An aspartate on a strand, just ahead of an asparagine-rich loop, is the most distinctive residue of the site examined here on ComGD, a minor pilin of the competence type IV pilus of Staphylococcus aureus. The binder is a 116-residue nanobody. Every structure and every change in binding described below comes from computation, and none has been measured.

Target sequence: MSIFLLLTMTSKGLSNLRVIDDEANIISFITELNYIKSQAIANQGYINVRFYENSDTIKVIENNKIRFLKLKVGKIINVAKVDIIAFDKKGNINKFGSITIDNNNSIYRIIFHIEKGRIRYEKL

Starting nanobody: QVQLQESGGGLVQAGGSLRLSCVASGRTVTFKKTVWFRQAPGKERKFVAAIAGSRTLYAESVKGRFTISRDNAKNTVHLQMNSLKPEDTAVYYCHSAFYGDDGTYWGKGTQVTVSS

The two are predicted to dock like this:
């Protein structure tokens, strides 16, 4: 559907596709976080994820190795009490909390749950 | 077609207050979100405060001192800044999106200078 919309779009149609891309970027970010959860389970070890306010960059720490993820659009504007989360070997997250992302057109809240490391989002 | 204009900046002594306004003009609009950013000389633009729907959010450095609010009747978002500190010195920008409009808009910025 989105590819068809892109192929036939007027200026208004292109604008609607851009809105879909903004939410898709949040979904893609959550997919990356869920992949990290799966890695913690598969490797039977903790993986730490650090968020930074005013940044599009996320730090991932597994054992002695560090790598970075980047938001495709926007920046994290609030981390409150969850500037670091950890996925354990069962896939749980070590704390409940949220981060807030300004995705240019909209503001999204990413919500971390402890049980099963469930990650949700809401548009503000 | 929509334009944002900040006002209310200026020079103020530490401990003082300023009220910034971000006014939308050009056509009738309804604010979806407004974010205030500030940029100190030689530094990156940083988040200050946001209002989206009925929710507000503040950077830790301004929480308790700054209040963001929206006057829907006047198409204006305000940033009340109390207990100002020299480290609050910056150019303040508003960035807004509107319902029914897929674009986002920046104001030109207003200078806030806090002397000790």

Residues are numbered sequentially along each chain, without an antibody numbering scheme. All substitutions are in the binder. Each candidate is built on the running best, initially the starting nanobody, and replaces it only if predicted to bind better.

## Candidate 1: K33Y

With K33Y in CDR1, the nanobody is predicted to bind much worse. Binder K33 forms a salt bridge with target D102, hydrogen-bonds to the backbone of target N104 and lies against target N105 and I107. The tyrosine variant yields no reliable complex, probably because an uncharged ring cannot replace the ion pair.

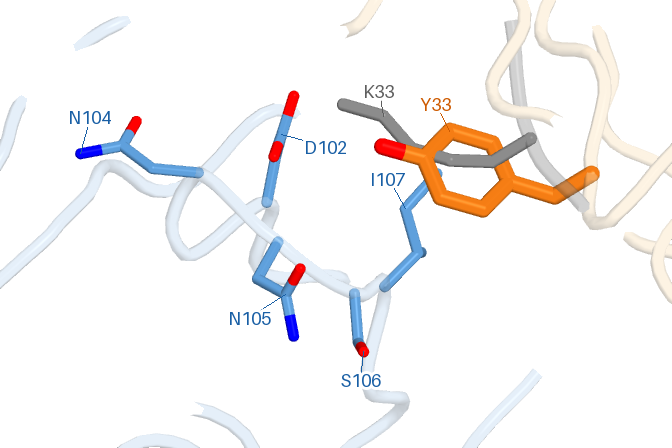
K33Y beside target D102, N104, N105, S106 and I107, with the old side chain in gray, the new one in orange and target residues in blue. Each close-up shows one of several predicted models, with close polar atoms joined by dashes; the text counts only contacts that most of the models share.

## Candidate 2: R55P + L57S

Predicted binding is greatly reduced by R55P + L57S in CDR2. Proline keeps the contact with target L124 and removes a like-charge approach to target R109, but gives up the salt bridge with target E122. Binder L57 rests on target I77, N78 and T100, whereas serine only grazes T100 and L124. Either loss could be responsible.

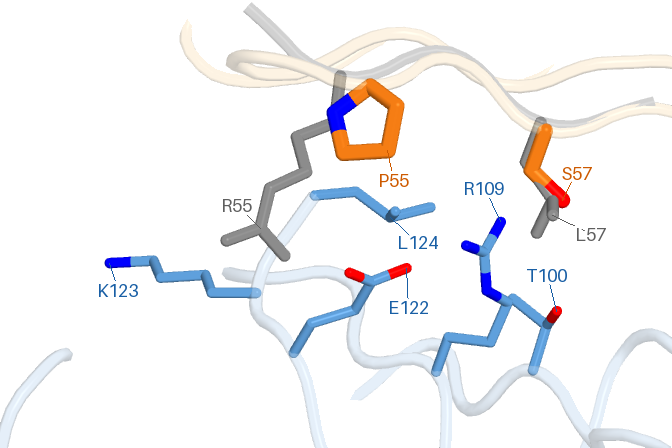
R55P + L57S near target T100, R109, E122, K123 and L124, with the old binder superposed on the new pose.

## Candidate 3: T104K

The CDR3 substitution T104K is predicted to bind worse. Binder T104 sits against target N105, while lysine only brushes target N104. Binder A97 and D102 also lose their contacts with N105, and new framework contacts, including a salt bridge from binder K46 to target E53, do not compensate. The longer side chain may unsettle CDR3 against the asparagine loop.

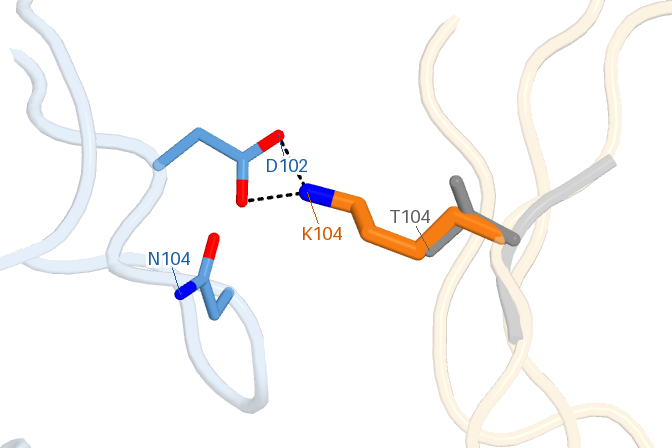
T104K near target D102 and N104, with the old binder superposed on the new pose.

## Candidate 4: T104Y

T104Y leaves predicted binding greatly reduced. The threonine's contact with target N105 gives way to a model too uncertain to interpret. Since lysine also fares poorly, this position seems to have little room for a large side chain.

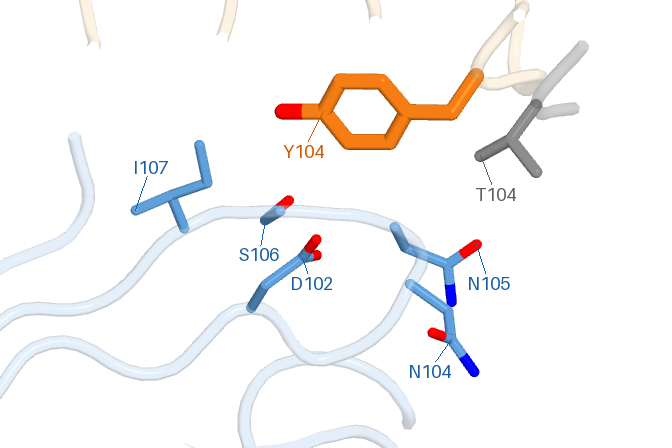
T104Y beside target D102, N104, N105, S106 and I107.

## Candidate 5: A97P

A97P in CDR3 is predicted to bind far worse. The alanine's methyl group meets target N105, but no dependable pose emerges with proline. Its ring restricts the backbone and removes an amide hydrogen, which may distort the base of CDR3.

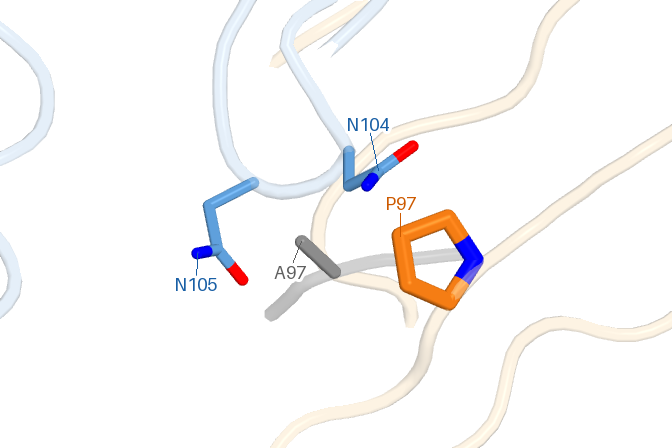
A97P next to target N104 and N105.

## Candidate 6: A52V

Predicted binding is reduced by A52V in CDR2. Alanine contacts target L124, and valine reaches both L124 and I107, while binder R45 gains a backbone hydrogen bond to target N54. These additions do not explain the decline, though the branched side chain may crowd a close fit.

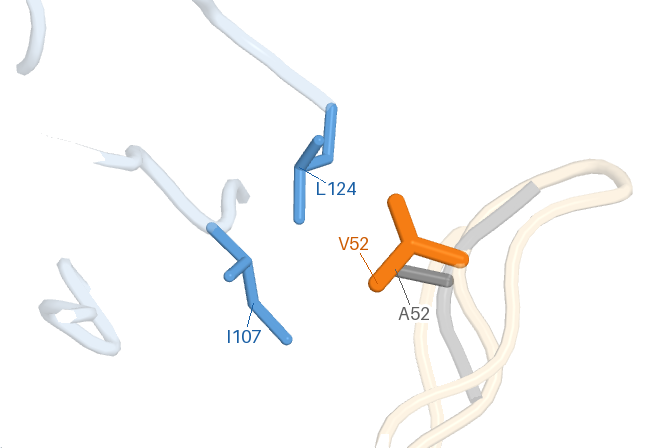
A52V with target I107 and L124.

## Candidate 7: A97L

A candidate carrying A97L is predicted to bind much worse. Leucine replaces the small group facing target N105, and the nanobody can no longer be placed with confidence. Taken with the proline result, this suggests a tight space that suits alanine.

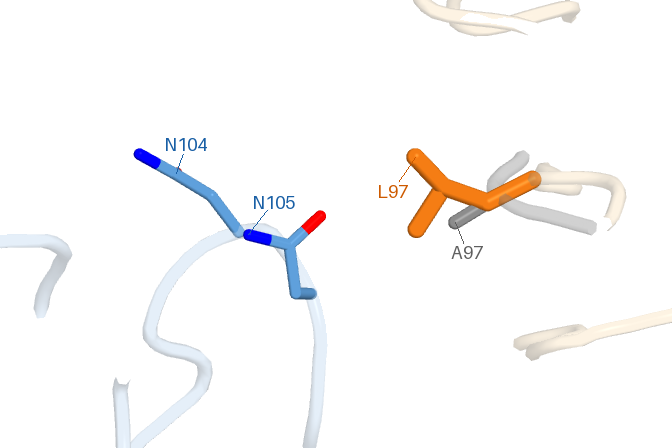
A97L next to target N104 and N105.

## Candidate 8: A50S

A50S in CDR2 sharply reduces predicted binding. Alanine makes only marginal contact with target I107, yet the serine variant gives no trustworthy complex. So faint a contact hardly explains the result, although a hydroxyl may be costly in nonpolar surroundings.

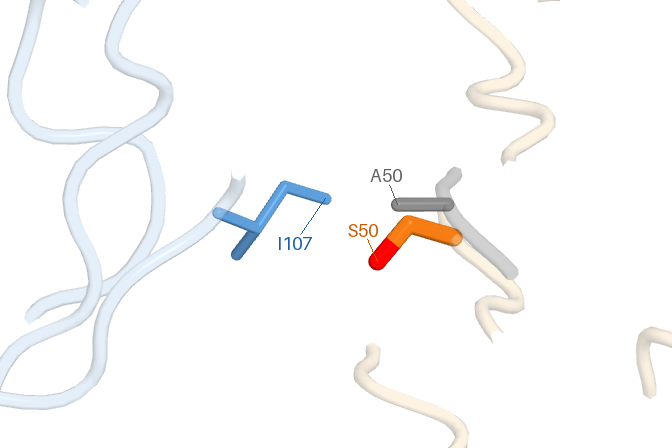
A50S near target I107.

## Candidate 9: T30S + Y99E

Predicted binding is essentially unchanged by T30S + Y99E, in CDR1 and CDR3 respectively. Neither position touches the target consistently, before or after. Elsewhere, binder F37 and F47 gain contacts with target I77 and N78, while binder A97 and D102 lose theirs with target N105. The starting nanobody remains the running best.

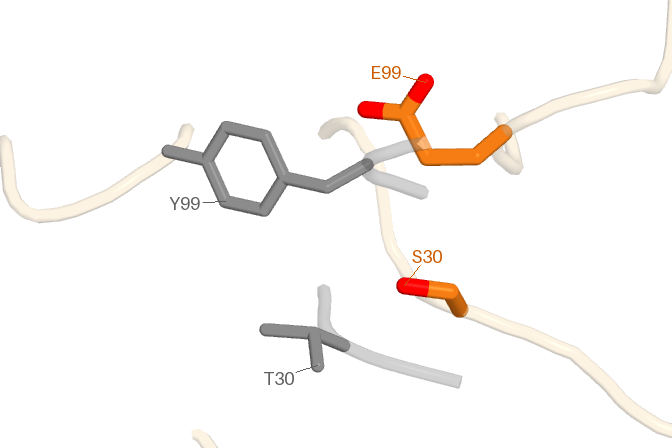
T30S + Y99E, with no target residue close enough to be drawn.

## Candidate 10: D102G

With D102G in CDR3, the nanobody is predicted to bind better. Binder D102 hydrogen-bonds to target S15, forms a salt bridge with target R18 and makes a backbone hydrogen bond to target N105. Glycine keeps only the backbone bond, so the contacts alone do not account for the gain. Greater backbone freedom, or release from an awkward tether to the target's N-terminal segment, may help. D102G is carried forward in the new running best.

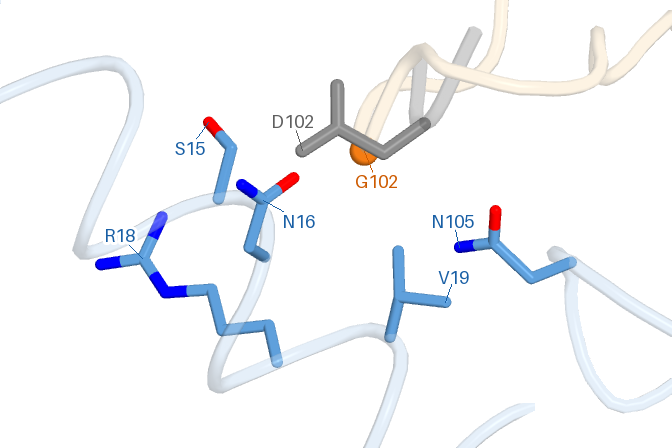
D102G with target S15, N16, R18, V19 and N105.

## Candidate 11: K33D

Predicted binding is greatly reduced by K33D. The substitution puts a short acidic side chain where lysine pairs with target D102 and reaches target N104, N105 and I107. No credible pose results, consistent with a lost salt bridge and repulsion between the aspartates.

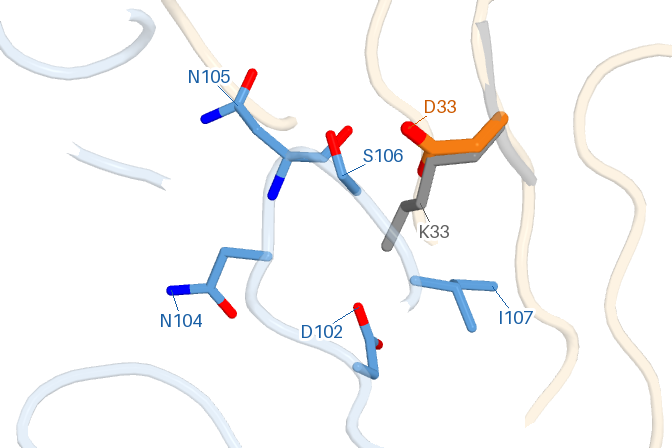
K33D near target D102, N104, N105, S106 and I107, with the variant superposed on the earlier design's pose.

## Candidate 12: L57S

L57S on its own is predicted to bind much worse. In the running best, leucine lies against target T100, whereas the serine variant has no well-defined placement. Serine is probably too small to fill this space or to reach polar partners. It could therefore have sufficed for the decline in candidate 2, leaving the effect of R55P unresolved.

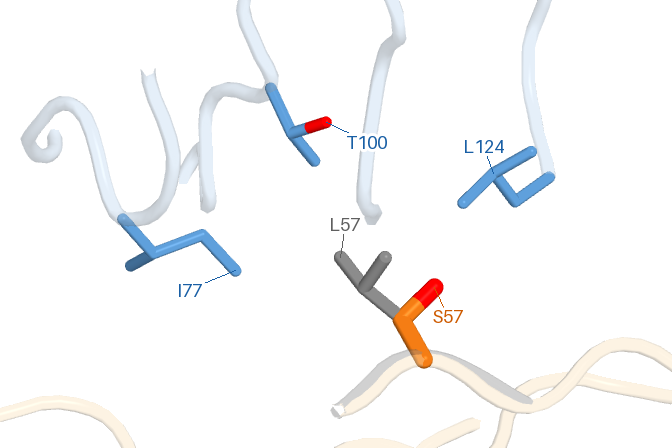
L57S near target I77, T100 and L124, with the variant superposed on the earlier design's pose.

## Candidate 13: K33T + G102H

The pair K33T + G102H is predicted to bind far worse. Threonine lacks the charge and length that let lysine engage target D102, and histidine adds bulk where glycine's backbone bonds to target N105. The modelled complex is unreliable. Loss of the lysine matches the earlier results at position 33, but the histidine's share is unknown.

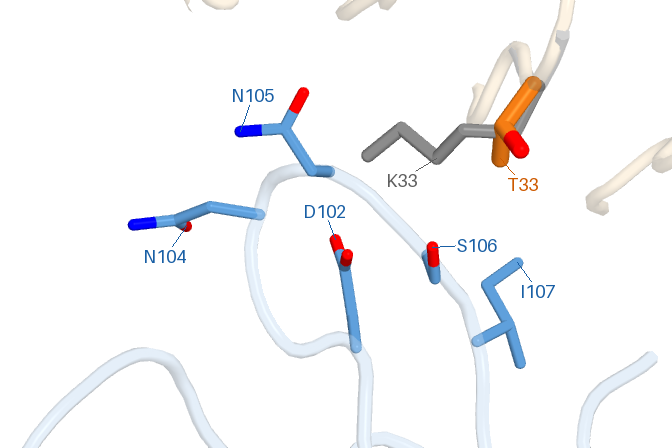
K33T near target D102, N104, N105, S106 and I107, with the variant superposed on the earlier design's pose.

## Candidate 14: V35I

V35I in CDR1 leaves predicted binding about the same. Valine only skims target D102 and I107, while isoleucine presses against both and against target I77. Binder F37 and F47 also gain packing, but F47 loses its backbone hydrogen bond to target N54, and binder A97 and T104 lose contact with target N105. Gains and losses appear to cancel, and the substitution is not kept.

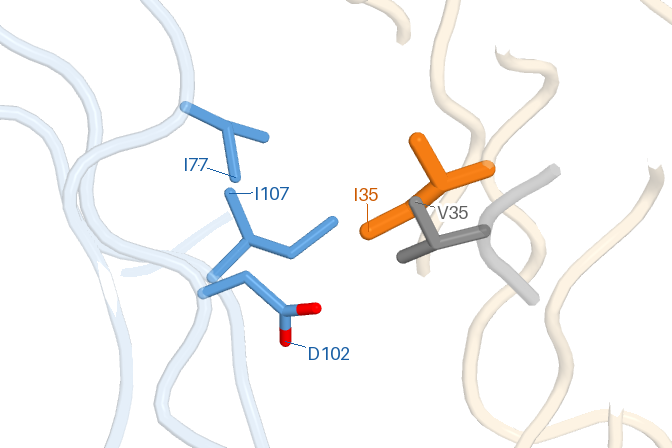
V35I with target I77, D102 and I107.

## Candidate 15: L57D

Predicted binding is improved by L57D. Aspartate preserves leucine's contact with target T100, adds hydrogen bonds to target N78 and T100, and forms a salt bridge with target R109. Nearby, binder R55 now bonds to the backbone of target K123, and the backbone of binder T56 bonds to R109, although some contacts with target N54 and N105 are lost. A carboxylate appears to complement this polar, basic patch in a way that neither leucine nor serine can. L57D joins D102G in the running best.

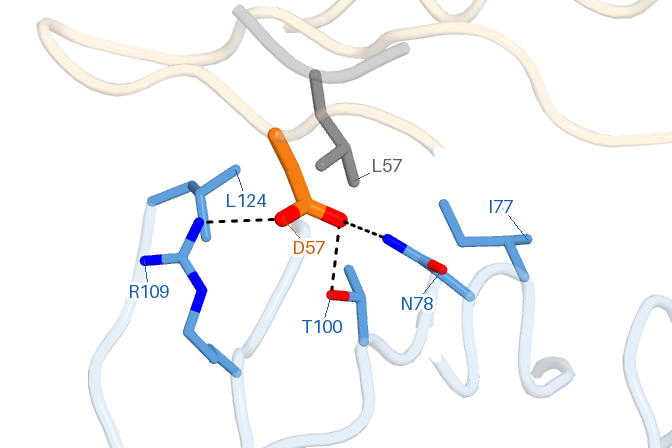
L57D with target I77, N78, T100, R109 and L124.

## Candidate 16: K33R + R55K

The exchange K33R + R55K is predicted to bind better. Binder R33 keeps the salt bridge with target D102 and the contacts with target N105 and I107, and it both hydrogen-bonds to and lies against target N104. Binder K55 retains the salt bridge with target E122, the bond to the K123 backbone and the contact with L124, but fits less closely against E122. Binder K32 gains a hydrogen bond to target N105, and binder T104 now meets target N104. Closer engagement of the asparagine loop may explain the gain, but neither substitution is tested alone. Both enter the running best.

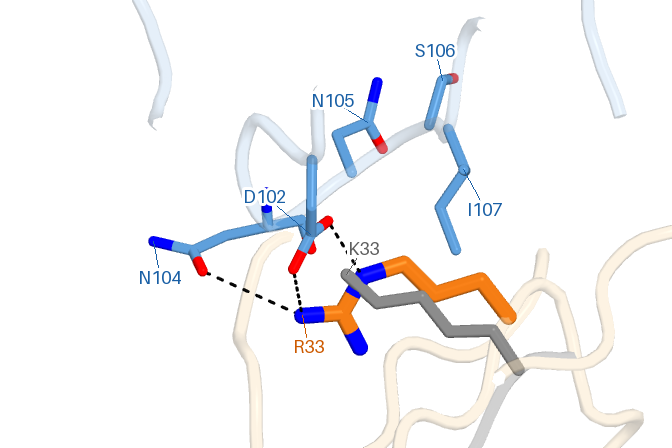
K33R beside target D102, N104, N105, S106 and I107.

## Candidate 17: T56S + D57L

T56S + D57L in CDR2 greatly reduces predicted binding. Binder S56 does not maintain threonine's backbone hydrogen bond to target R109. Leucine touches target T100 and R109, but cannot supply aspartate's salt bridge or its hydrogen bonds to target N78 and T100. Binder E60 also loses contact with target K81. Undoing L57D is a likely cause, given candidate 15, although T56S may contribute.

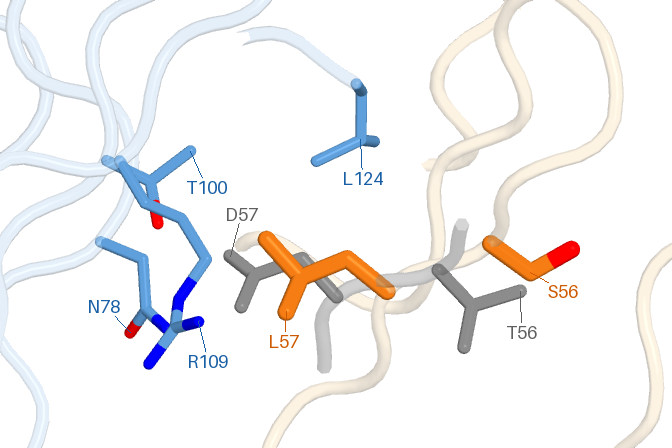
T56S + D57L near target N78, T100, R109 and L124.

## What the predictions favor

The best design overall is candidate 16, which combines K33R, R55K, L57D and D102G. It has a confidently modelled interface and is predicted to bind far better than the starting nanobody.

Final nanobody: QVQLQESGGGLVQAGGSLRLSCVASGRTVTFKRTVWFRQAPGKERKFVAAIAGSKTDYAESVKGRFTISRDNAKNTVHLQMNSLKPEDTAVYYCHSAFYGDGGTYWGKGTQVTVSS

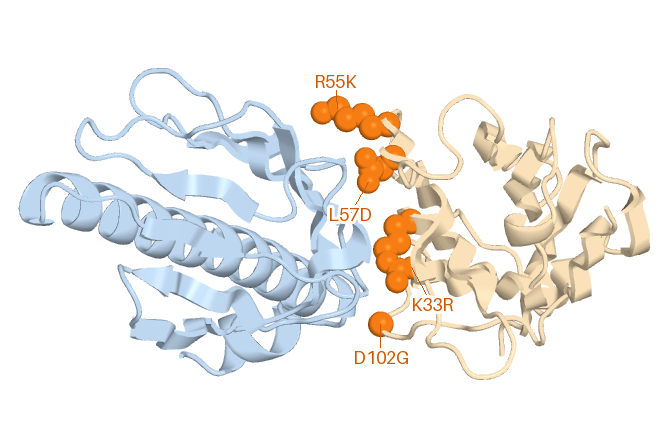
The final complex, with the target in pale blue, the binder in pale orange and side chains that differ from the start as orange spheres.

The predictions favor matching the charges on the target's strands. Binder position 33 needs a long, basic side chain to pair with target D102 and reach the N104–N105 loop. Position 57 does best with aspartate, which engages target N78, T100 and R109. A basic residue at position 55 pairs with target E122, though its importance is not isolated. Around these, binder K32, H95 and T104 meet the asparagine loop, F47 covers target I77 and N78, the T56 and Y58 backbones bond to target R109 and N78, and E60 rests on target A80 and K81.

Small residues are favored elsewhere in the binder: alanine at 50, 52 and 97, threonine at 104 and glycine at 102. The changes to avoid are loss of the positive charge at 33, serine at 50 or 57, proline at 97, and added bulk at 52, 97 or 104. Extra contacts alone, as with A52V and V35I, do not ensure better predicted binding.